# Designing a nanobody against an Hpt domain protein

The target is an Hpt domain protein from Rhodobacterales.

Target sequence: MDPQKLTDLYSQLGETSAEDVVCRAIEELAVRLTHCERLWRQNDVENLRKSARSLIAISEQIGMIAMASIAQDVTNAIDSDDAPAVAATLFRLIRVGESSLTAVWEQHDLTV

Starting nanobody, numbered sequentially along the chain: EVQLVESGGGLVQAGGSLRLSCVASGIRYDLINMAWYRQPPGNERDWVATIKLITTDYADSVKGRFTVSRDNAKNTLYLQMNSLEPEDTATYYCWDEKHKIWGQGTLVTVSS

Folding the sequences together gives this model.
Amino acid sequence: MDPQKLTDLYSQLGETSAEDVVCRAIEELAVRLTHCERLWRQNDVENLRKSARSLIAISEQIGMIAMASIAQDVTNAIDSDDAPAVAATLFRLIRVGESSLTAVWEQHDLTV
Amino acid sequence: EVQLVESGGGLVQAGGSLRLSCVASGIRYDLINMAWYRQPPGNERDWVATIKLITTDYADSVKGRFTVSRDNAKNTLYLQMNSLEPEDTATYYCWDEKHKIWGQGTLVTVSS
């Protein structure tokens, strides 16, 4: 995670508004990651690609650089028609997403 | 403090279904990183299922028959148990990994 992006968001919006934006982004990212796994199991590569691109934009909004990078790798693997790479990058995205989103969520919960 | 209360246990015939509930108090927003365990009569507690922010996981013995879910609005964790077998007879406990607390348990008895 890029701490400077979060710092900029809090400075621009104030603590309460920034927390709302971050929490909504985390919820959206979690929903989309769950959806990506279902699409991959259904072999729905076109919609998987669309969901991965959405993850890039949302991840960047809150400074989750690692997630954005891995989501781009998923897109690139799909565009290369490299099924093993799609699986590897997608499961890495899910693992990194689980730990990263949980850590940010718990940080906000602990400060309340 | 955070407290967990399980319910929904009872006597059911083999092949039947039950849904267990675990209601949390003192947790503000969600049930992240929760688990179900069970303790068969005279045995140690065994892990059954885990639910995290994005992913779920199940013990091999219950895969395909049990489903864990949560309803954050009700602060409730669920375990849907289908195709029950006598070997599923146990006291079922919910576990909150973040707060390191157990519920009091709910007894499930599956008769043949």
């Amino acid at each position: 995670m890029d701490p400077q992006k979060l710092t900029d968001l809090y400075s621009q919006l104030g603590e309460t508004s920034a927390e709302d934006v971050v929490c909504r982004a985390i919820e959206e990212l979690a929903v989309r990651l769950t959806h990506c796994e279902r699409l991959w199991r259904q072999n729905d590569v076109e919609n998987l690609r669309k969901s991965a691109r959405s993850l890039i934009a949302i991840s960047e909004q809150i400074g989750m650089i690692a997630m954005a990078s891995i989501a781009q790798d998923v897109t690139n693997a799909i565009d290369s028609d490299d099924a093993p790479a799609v699986a590897a990058t997608l499961f890495r995205l899910i693992r990194v997403g689980e730990s990263s989103l949980t850590a940010v969520w718990e940080q906000h919960d602990l400060t309340v | 403090e955070v407290q967990l209360v399980e319910s929904g246990g009872g006597l059911v015939q083999a092949g039947g279904s039950l849904r267990l509930s675990c209601v949390a108090s003192g947790i503000r927003y969600d049930l992240i990183n929760m688990a179900w365990y069970r303790q068969p009569p005279g045995n140690e507690r065994d892990w059954v299922a885990t639910i995290k922010l994005i992913t779920t996981d199940y013990a091999d013995s219950v895969k395909g028959r049990f489903t864990v879910s949560r309803d954050n609005a009700k602060n409730t964790l669920y375990l849907q148990m289908n195709s029950l077998e006598p070997e599923d007879t146990a006291t079922y406990y919910c576990w909150d990994e973040k707060h390191k607390i157990w519920g009091q348990g709910t007894l499930v008895t599956v008769s043949s």

All structures and outcomes here are computed predictions of binding, not measurements.

## The CDR2 and CDR1 loops

Step 1 mutates the nanobody's isoleucine 54 to threonine and threonine 55 to isoleucine, and the calculation disfavors the exchange. In the starting design, Ile54 of CDR2 packs against the target's Ala30, Leu33, Gly97 and Glu98, while Thr55 hydrogen-bonds to Glu98 through both side chain and backbone. The variant cannot be placed reliably on the target. The swap probably mismatches both sites, putting a hydroxyl on a largely nonpolar patch and removing one beside a carboxylate. The starting sequence remains the working design.

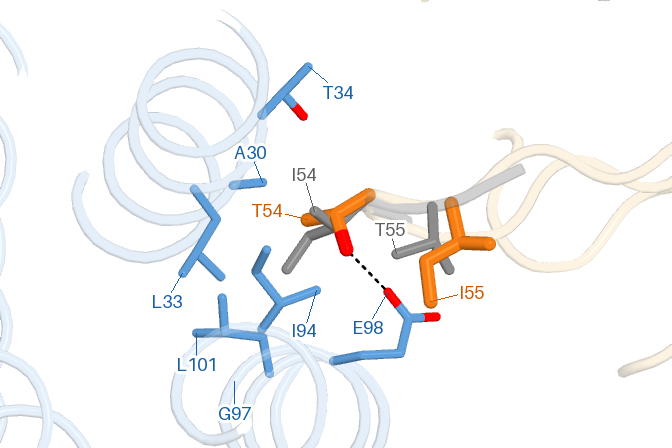
Isoleucine 54 to threonine and threonine 55 to isoleucine near target Ala30, Leu33 and Glu98, with old side chains gray, new ones orange and target residues blue. Each close-up shows one of several predicted models, with close polar atoms joined by dashes; only those that persist from model to model count as bonds in the text.

Step 2 changes tyrosine 29 to lysine and leucine 31 to proline in CDR1, giving a better predicted binder. Neither original residue holds a consistent contact, nor does Pro31, but Lys29 lies against target Trp105 and Asp109. Elsewhere, the binder's Lys98 gains contact with target Glu106, and its Asp30 stops packing on Trp105. Lysine suits an aromatic ring with an acid nearby, and proline may stiffen the loop, so either could be responsible. Both enter the working design.

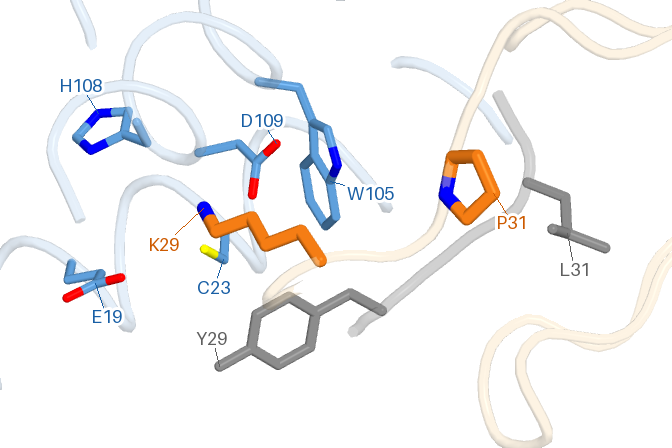
Tyrosine 29 to lysine and leucine 31 to proline, with target Glu19, Trp105 and Asp109.

In step 3, isoleucine 32 to threonine scores far below the working design. Ile32 of CDR1 rests on target Thr102 and Trp105, whereas the threonine variant has no dependable binding pose. The two side chains branch alike, which suggests that a hydroxyl is unwelcome on this surface.

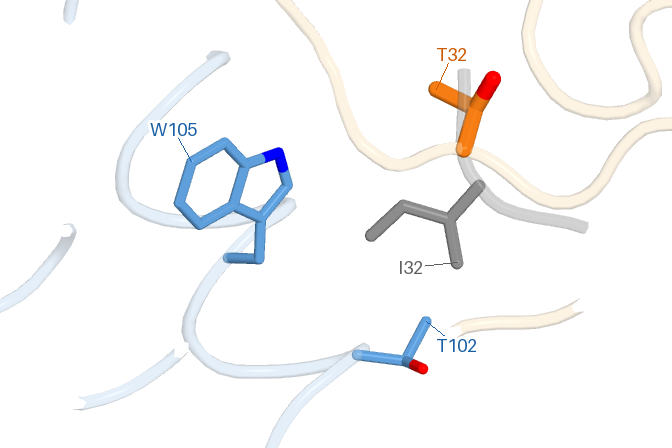
Isoleucine 32 to threonine beside target Thr102 and Trp105.

Step 4, leucine 53 to phenylalanine in CDR2, is disfavored. Leu53 packs on target Ala30 and Leu101. The ring keeps these contacts and the backbone hydrogen bond to Glu98, and also reaches Ile26, Thr102 and Trp105. However, the binder's Ile54 loses target Ala30, and its Lys98 loses Glu106. A bulkier residue can apparently touch more of the target while unseating other parts of the interface.

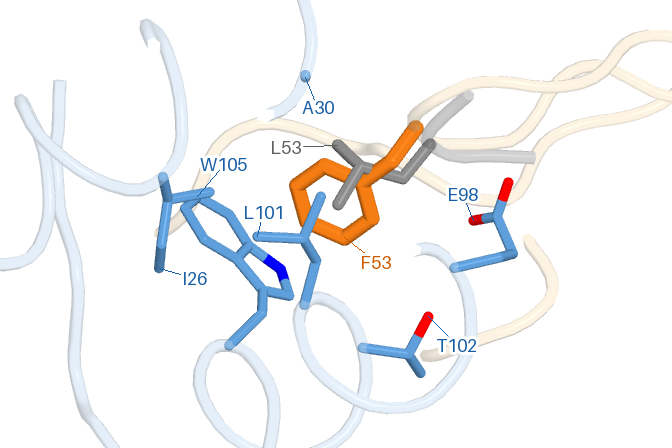
Leucine 53 to phenylalanine among target Ile26, Ala30, Leu101 and Trp105.

## CDR3 and CDR2 at the target's acidic residues

Step 5 takes lysine 98 to tyrosine in CDR3 and yields a poorer predicted binder. Lys98 lies against target Glu106 and forms a salt bridge with Asp109. Tyrosine packs on both and hydrogen-bonds to Asp109, but it is neutral. With two carboxylates so close, the lost positive charge is the likely cost.

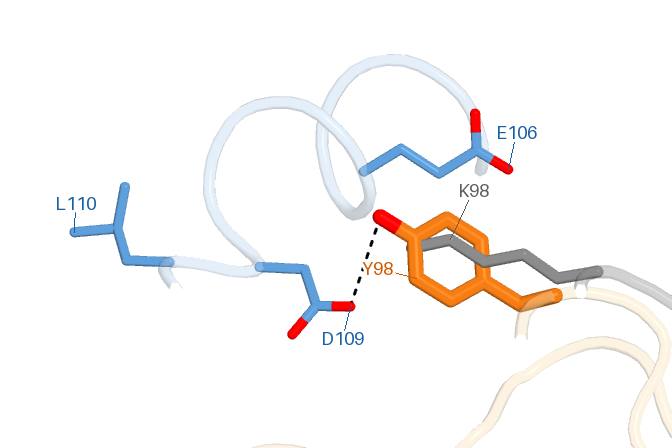
Lysine 98 to tyrosine near target Glu106 and Asp109.

Step 6 combines isoleucine 54 to valine with histidine 99 to tyrosine, and the pair scores below the working design. Valine, one carbon shorter, retains target Ala30, Leu33 and Glu98 and adds a backbone hydrogen bond to Thr34, but no longer covers Gly97. In CDR3, His99 has no persistent partner and Tyr99 only grazes target Asp109, while the binder's Lys98 loses Glu106. Thinner packing at position 54 is a plausible cause, although this step cannot separate the mutations.

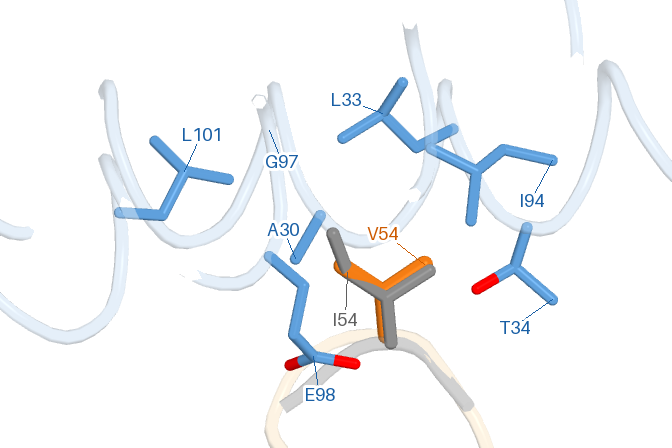
Isoleucine 54 to valine, with target Ala30, Leu33, Gly97 and Glu98.

The calculation strongly disfavors step 7, lysine 52 to asparagine. Lys52 of CDR2 lies along target Glu98, the residue that also accepts hydrogen bonds from binder positions 53 to 55. With asparagine, no convincing complex emerges. A long, positive side chain presumably complements this glutamate better than a short, neutral amide does.

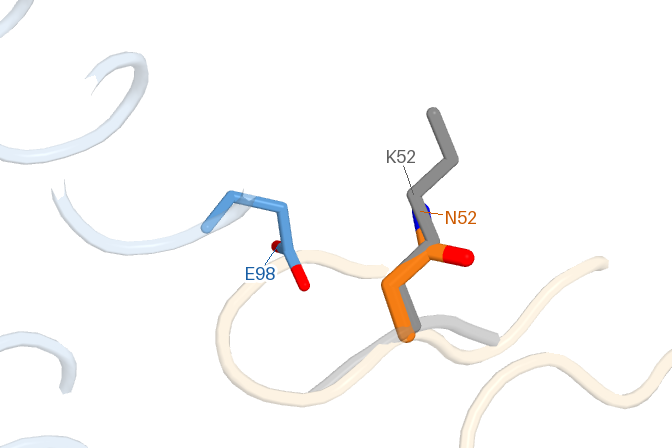
Lysine 52 to asparagine next to target Glu98.

## The loops along the helix from Glu98 to Glu106

Step 8 mutates isoleucine 32 to tyrosine, which scores below the working design. Tyrosine preserves the packing on target Thr102 and Trp105 and extends to Glu106, where it forms a hydrogen bond. These contacts alone do not explain the decline, though the large, polar-tipped ring may fit the site awkwardly.

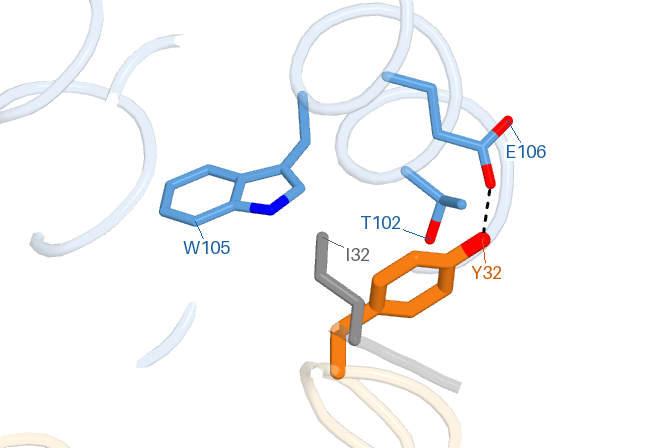
Isoleucine 32 to tyrosine, with target Thr102, Trp105 and Glu106.

Step 9 pairs isoleucine 32 to asparagine with lysine 52 to glycine, producing a much poorer predicted binder. The old residues pack on target Thr102 and Trp105 and on Glu98, respectively, and the model finds no settled pose for the variant. A polar group at 32 and a lost charge at 52 echo steps 3 and 7, so both may contribute.

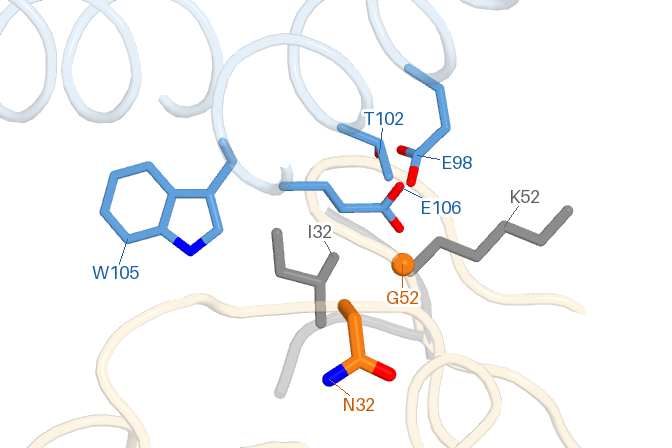
Isoleucine 32 to asparagine and lysine 52 to glycine, with target Glu98, Thr102 and Trp105.

In step 10, leucine 53 to tyrosine and threonine 55 to lysine together score far below the working design. Leu53 sits on target Ala30 and Leu101 and Thr55 bonds to Glu98, but the variant's position is too uncertain to assign contacts. Tyrosine may crowd the nonpolar site, and lysine, despite its complementary charge, may not reproduce threonine's short-range hydrogen bond.

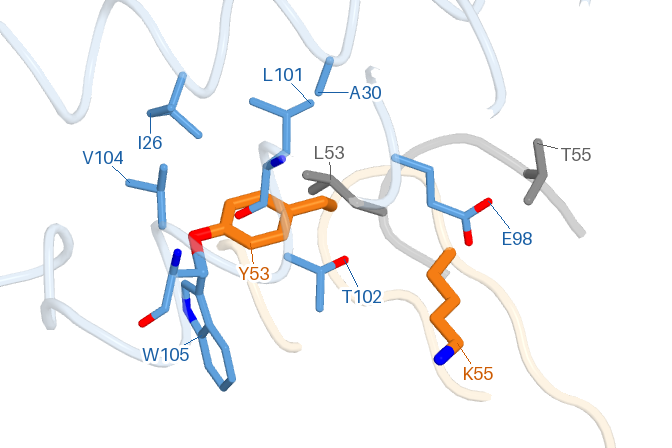
Leucine 53 to tyrosine and threonine 55 to lysine near target Ala30, Glu98 and Leu101.

Step 11 joins aspartate 30 to isoleucine with leucine 53 to tyrosine and is heavily disfavored. The working design has a backbone hydrogen bond from Asp30 to target Trp105, along with Leu53's packing, while the variant again lacks a reliable pose. Tyr53 is common to this step and the previous one, making it the likelier cause, although it is never tested alone.

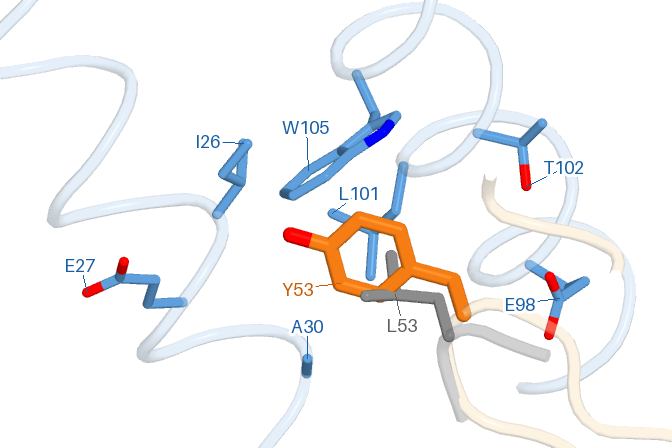
Leucine 53 to tyrosine among target Ile26, Ala30, Leu101 and Trp105.

Step 12, aspartate 30 to methionine, is favored by the calculation. Met30 only brushes target Trp105, in place of Asp30's backbone bond, and the gains appear elsewhere. The binder's Lys29 hydrogen-bonds to the backbone of Trp105, Leu53 reaches target Ile26, and the backbone of Ile54 bonds to target Thr34. Removing a negative charge that faces an acidic target may let the loops settle more closely. Met30 joins the working design.

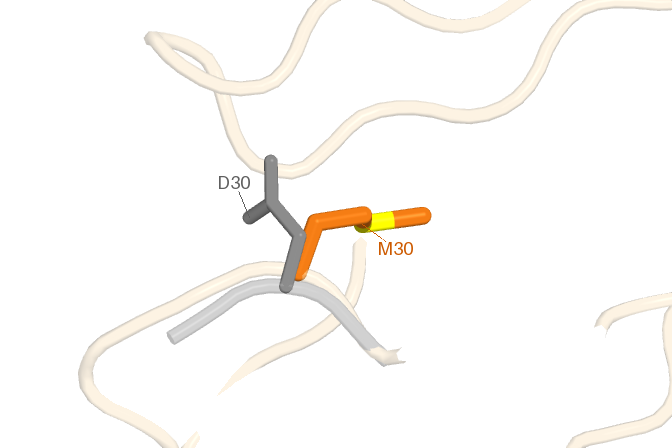
Aspartate 30 to methionine, with no target residue near enough to be drawn.

Step 13 tests lysine 52 to glycine alone, and the result is a poorer predicted binder. Glycine keeps only a marginal contact with target Glu98. The binder's Ile54 loses its bond to Thr34, though its Lys98 gains one to the backbone of target Glu106. Both replacements at position 52 remove length and charge, which supports the idea that lysine's fit to Glu98 matters. The contacts do not show why glycine costs less here than asparagine does in step 7.

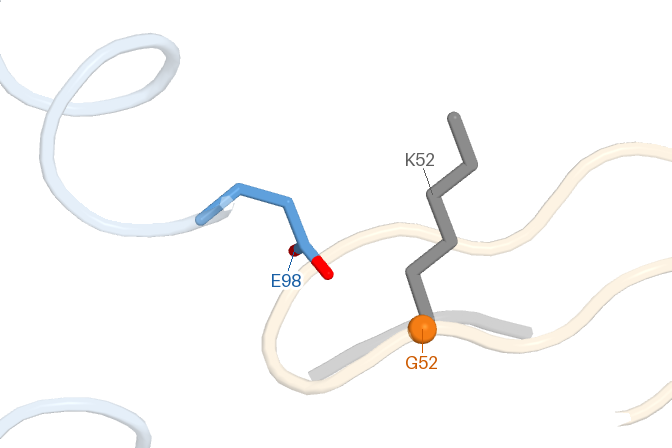
Lysine 52 to glycine beside target Glu98.

## CDR3 and CDR1 near the target's C-terminus

In step 14, histidine 99 to tyrosine scores above the working design. Where histidine has no lasting contact, tyrosine hydrogen-bonds to target Asp109 and the backbone of Leu110, and packs on Leu110 and Thr111. CDR1 engages the same stretch, with Arg28 bonding to the backbone of Asp109, and Lys29 and Pro31 touching Leu110. Tyrosine's longer reach seems to recruit the target's tail, and it is retained. This casts suspicion on Val54 in step 6, although the background also differs at position 30.

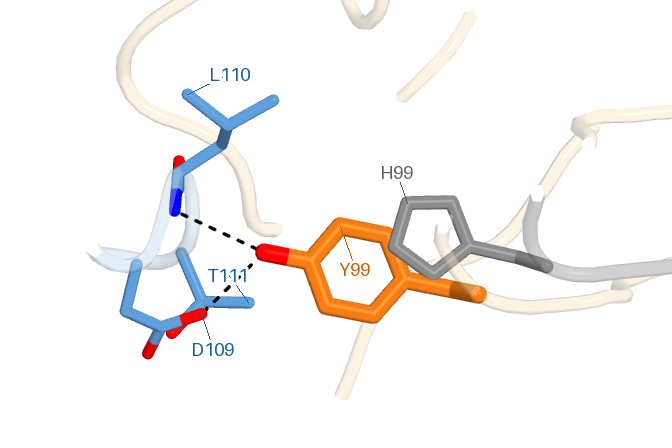
Histidine 99 to tyrosine, with target Asp109, Leu110 and Thr111.

Step 15 changes methionine 30 to tyrosine, and the calculation disfavors it. In the current working design, Met30 makes a backbone hydrogen bond to target Trp105. Tyrosine instead packs on Trp105 and Glu27 and hydrogen-bonds to the latter. The binder's Arg28 and Lys29 shift to target His108, and its Lys98 gains a salt bridge with Asp109, but CDR1 loses the tail contacts acquired in step 14. The ring may draw the loop into a less suitable position.

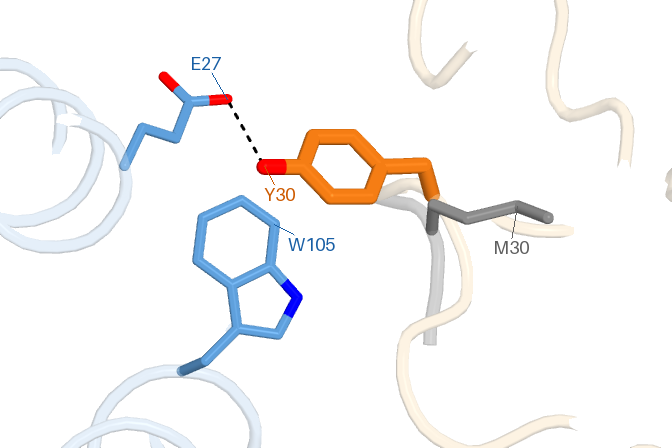
Methionine 30 to tyrosine near target Glu27 and Trp105.

Step 16 makes two mutations, methionine 30 to leucine and isoleucine 32 to alanine, and gives a better predicted binder. Leu30 keeps the backbone bond to target Trp105. Ala32 matches the contacts Ile32 now has, packing on Thr102, Trp105 and Glu106, with a backbone bond to Glu106. Elsewhere, Leu53 gains target Trp105, Ile54 gains Leu101, and the binder's Lys98 forms a salt bridge with Glu106. A smaller nonpolar residue may allow a closer approach, but neither mutation can be credited alone. CDR1 gives up the same tail contacts as in step 15, so their loss need not be decisive. Both mutations are kept.

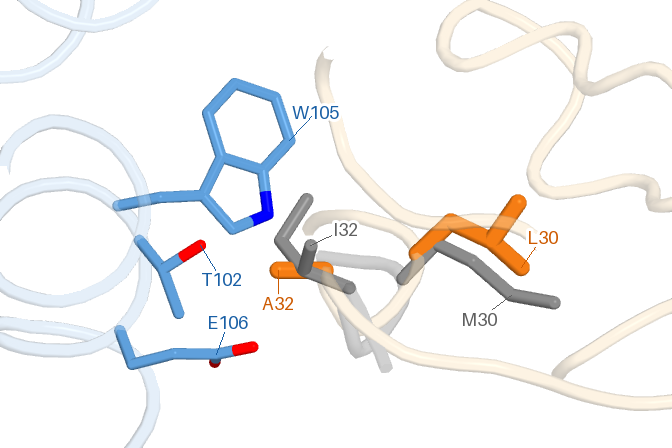
Methionine 30 to leucine and isoleucine 32 to alanine, with target Thr102, Trp105 and Glu106.

## The whole interface

The best design comes from step 16 and carries Lys29, Leu30, Pro31, Ala32 and Tyr99. It is a far better predicted binder than the starting nanobody, and its interface is modelled with confidence.

Final sequence: EVQLVESGGGLVQAGGSLRLSCVASGIRKLPANMAWYRQPPGNERDWVATIKLITTDYADSVKGRFTVSRDNAKNTLYLQMNSLEPEDTATYYCWDEKYKIWGQGTLVTVSS

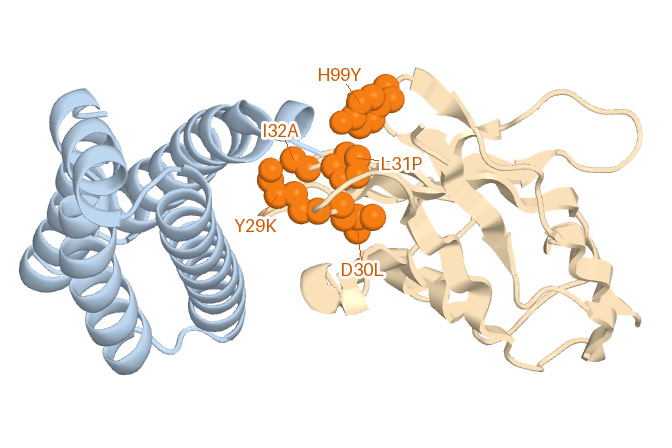
The final complex, with the target pale blue, the binder pale orange and side chains that differ from the start as orange spheres.

The predictions favor a binder that covers the target's nonpolar helical surface and meets the surrounding acids with positive charges and hydrogen bonds. In CDR2, the aliphatic Leu53 packs on target Leu101 and Trp105, and Ile54 covers target Ala30, Leu33, Gly97 and Leu101. Target Glu98 anchors this loop through Lys52, the hydroxyl of Thr55 and the backbone of positions 53 to 55.

Around target Trp105, the preferred CDR1 has a nonpolar, nonaromatic residue such as leucine or methionine at 30, and a compact nonpolar one at 32. Basic residues suit the edges. The binder's Arg28 pairs with target Glu19, its Lys29 with Glu19 and Asp109, and its Lys98 with Glu106 and Asp109. Framework Asn72 adds contacts with target Glu27 and Trp105. Tyrosine is favored over histidine at 99, although its tail contacts are not a steady part of the final model.

The calculation argues against polar side chains at binder position 32, aspartate or tyrosine at 30, aromatic rings at 53, and giving up lysine at 52 or 98. Variants that alter Ile54 or Thr55 also score lower, though always alongside a second mutation. On this target, a larger side chain with more contacts is often the poorer predicted choice.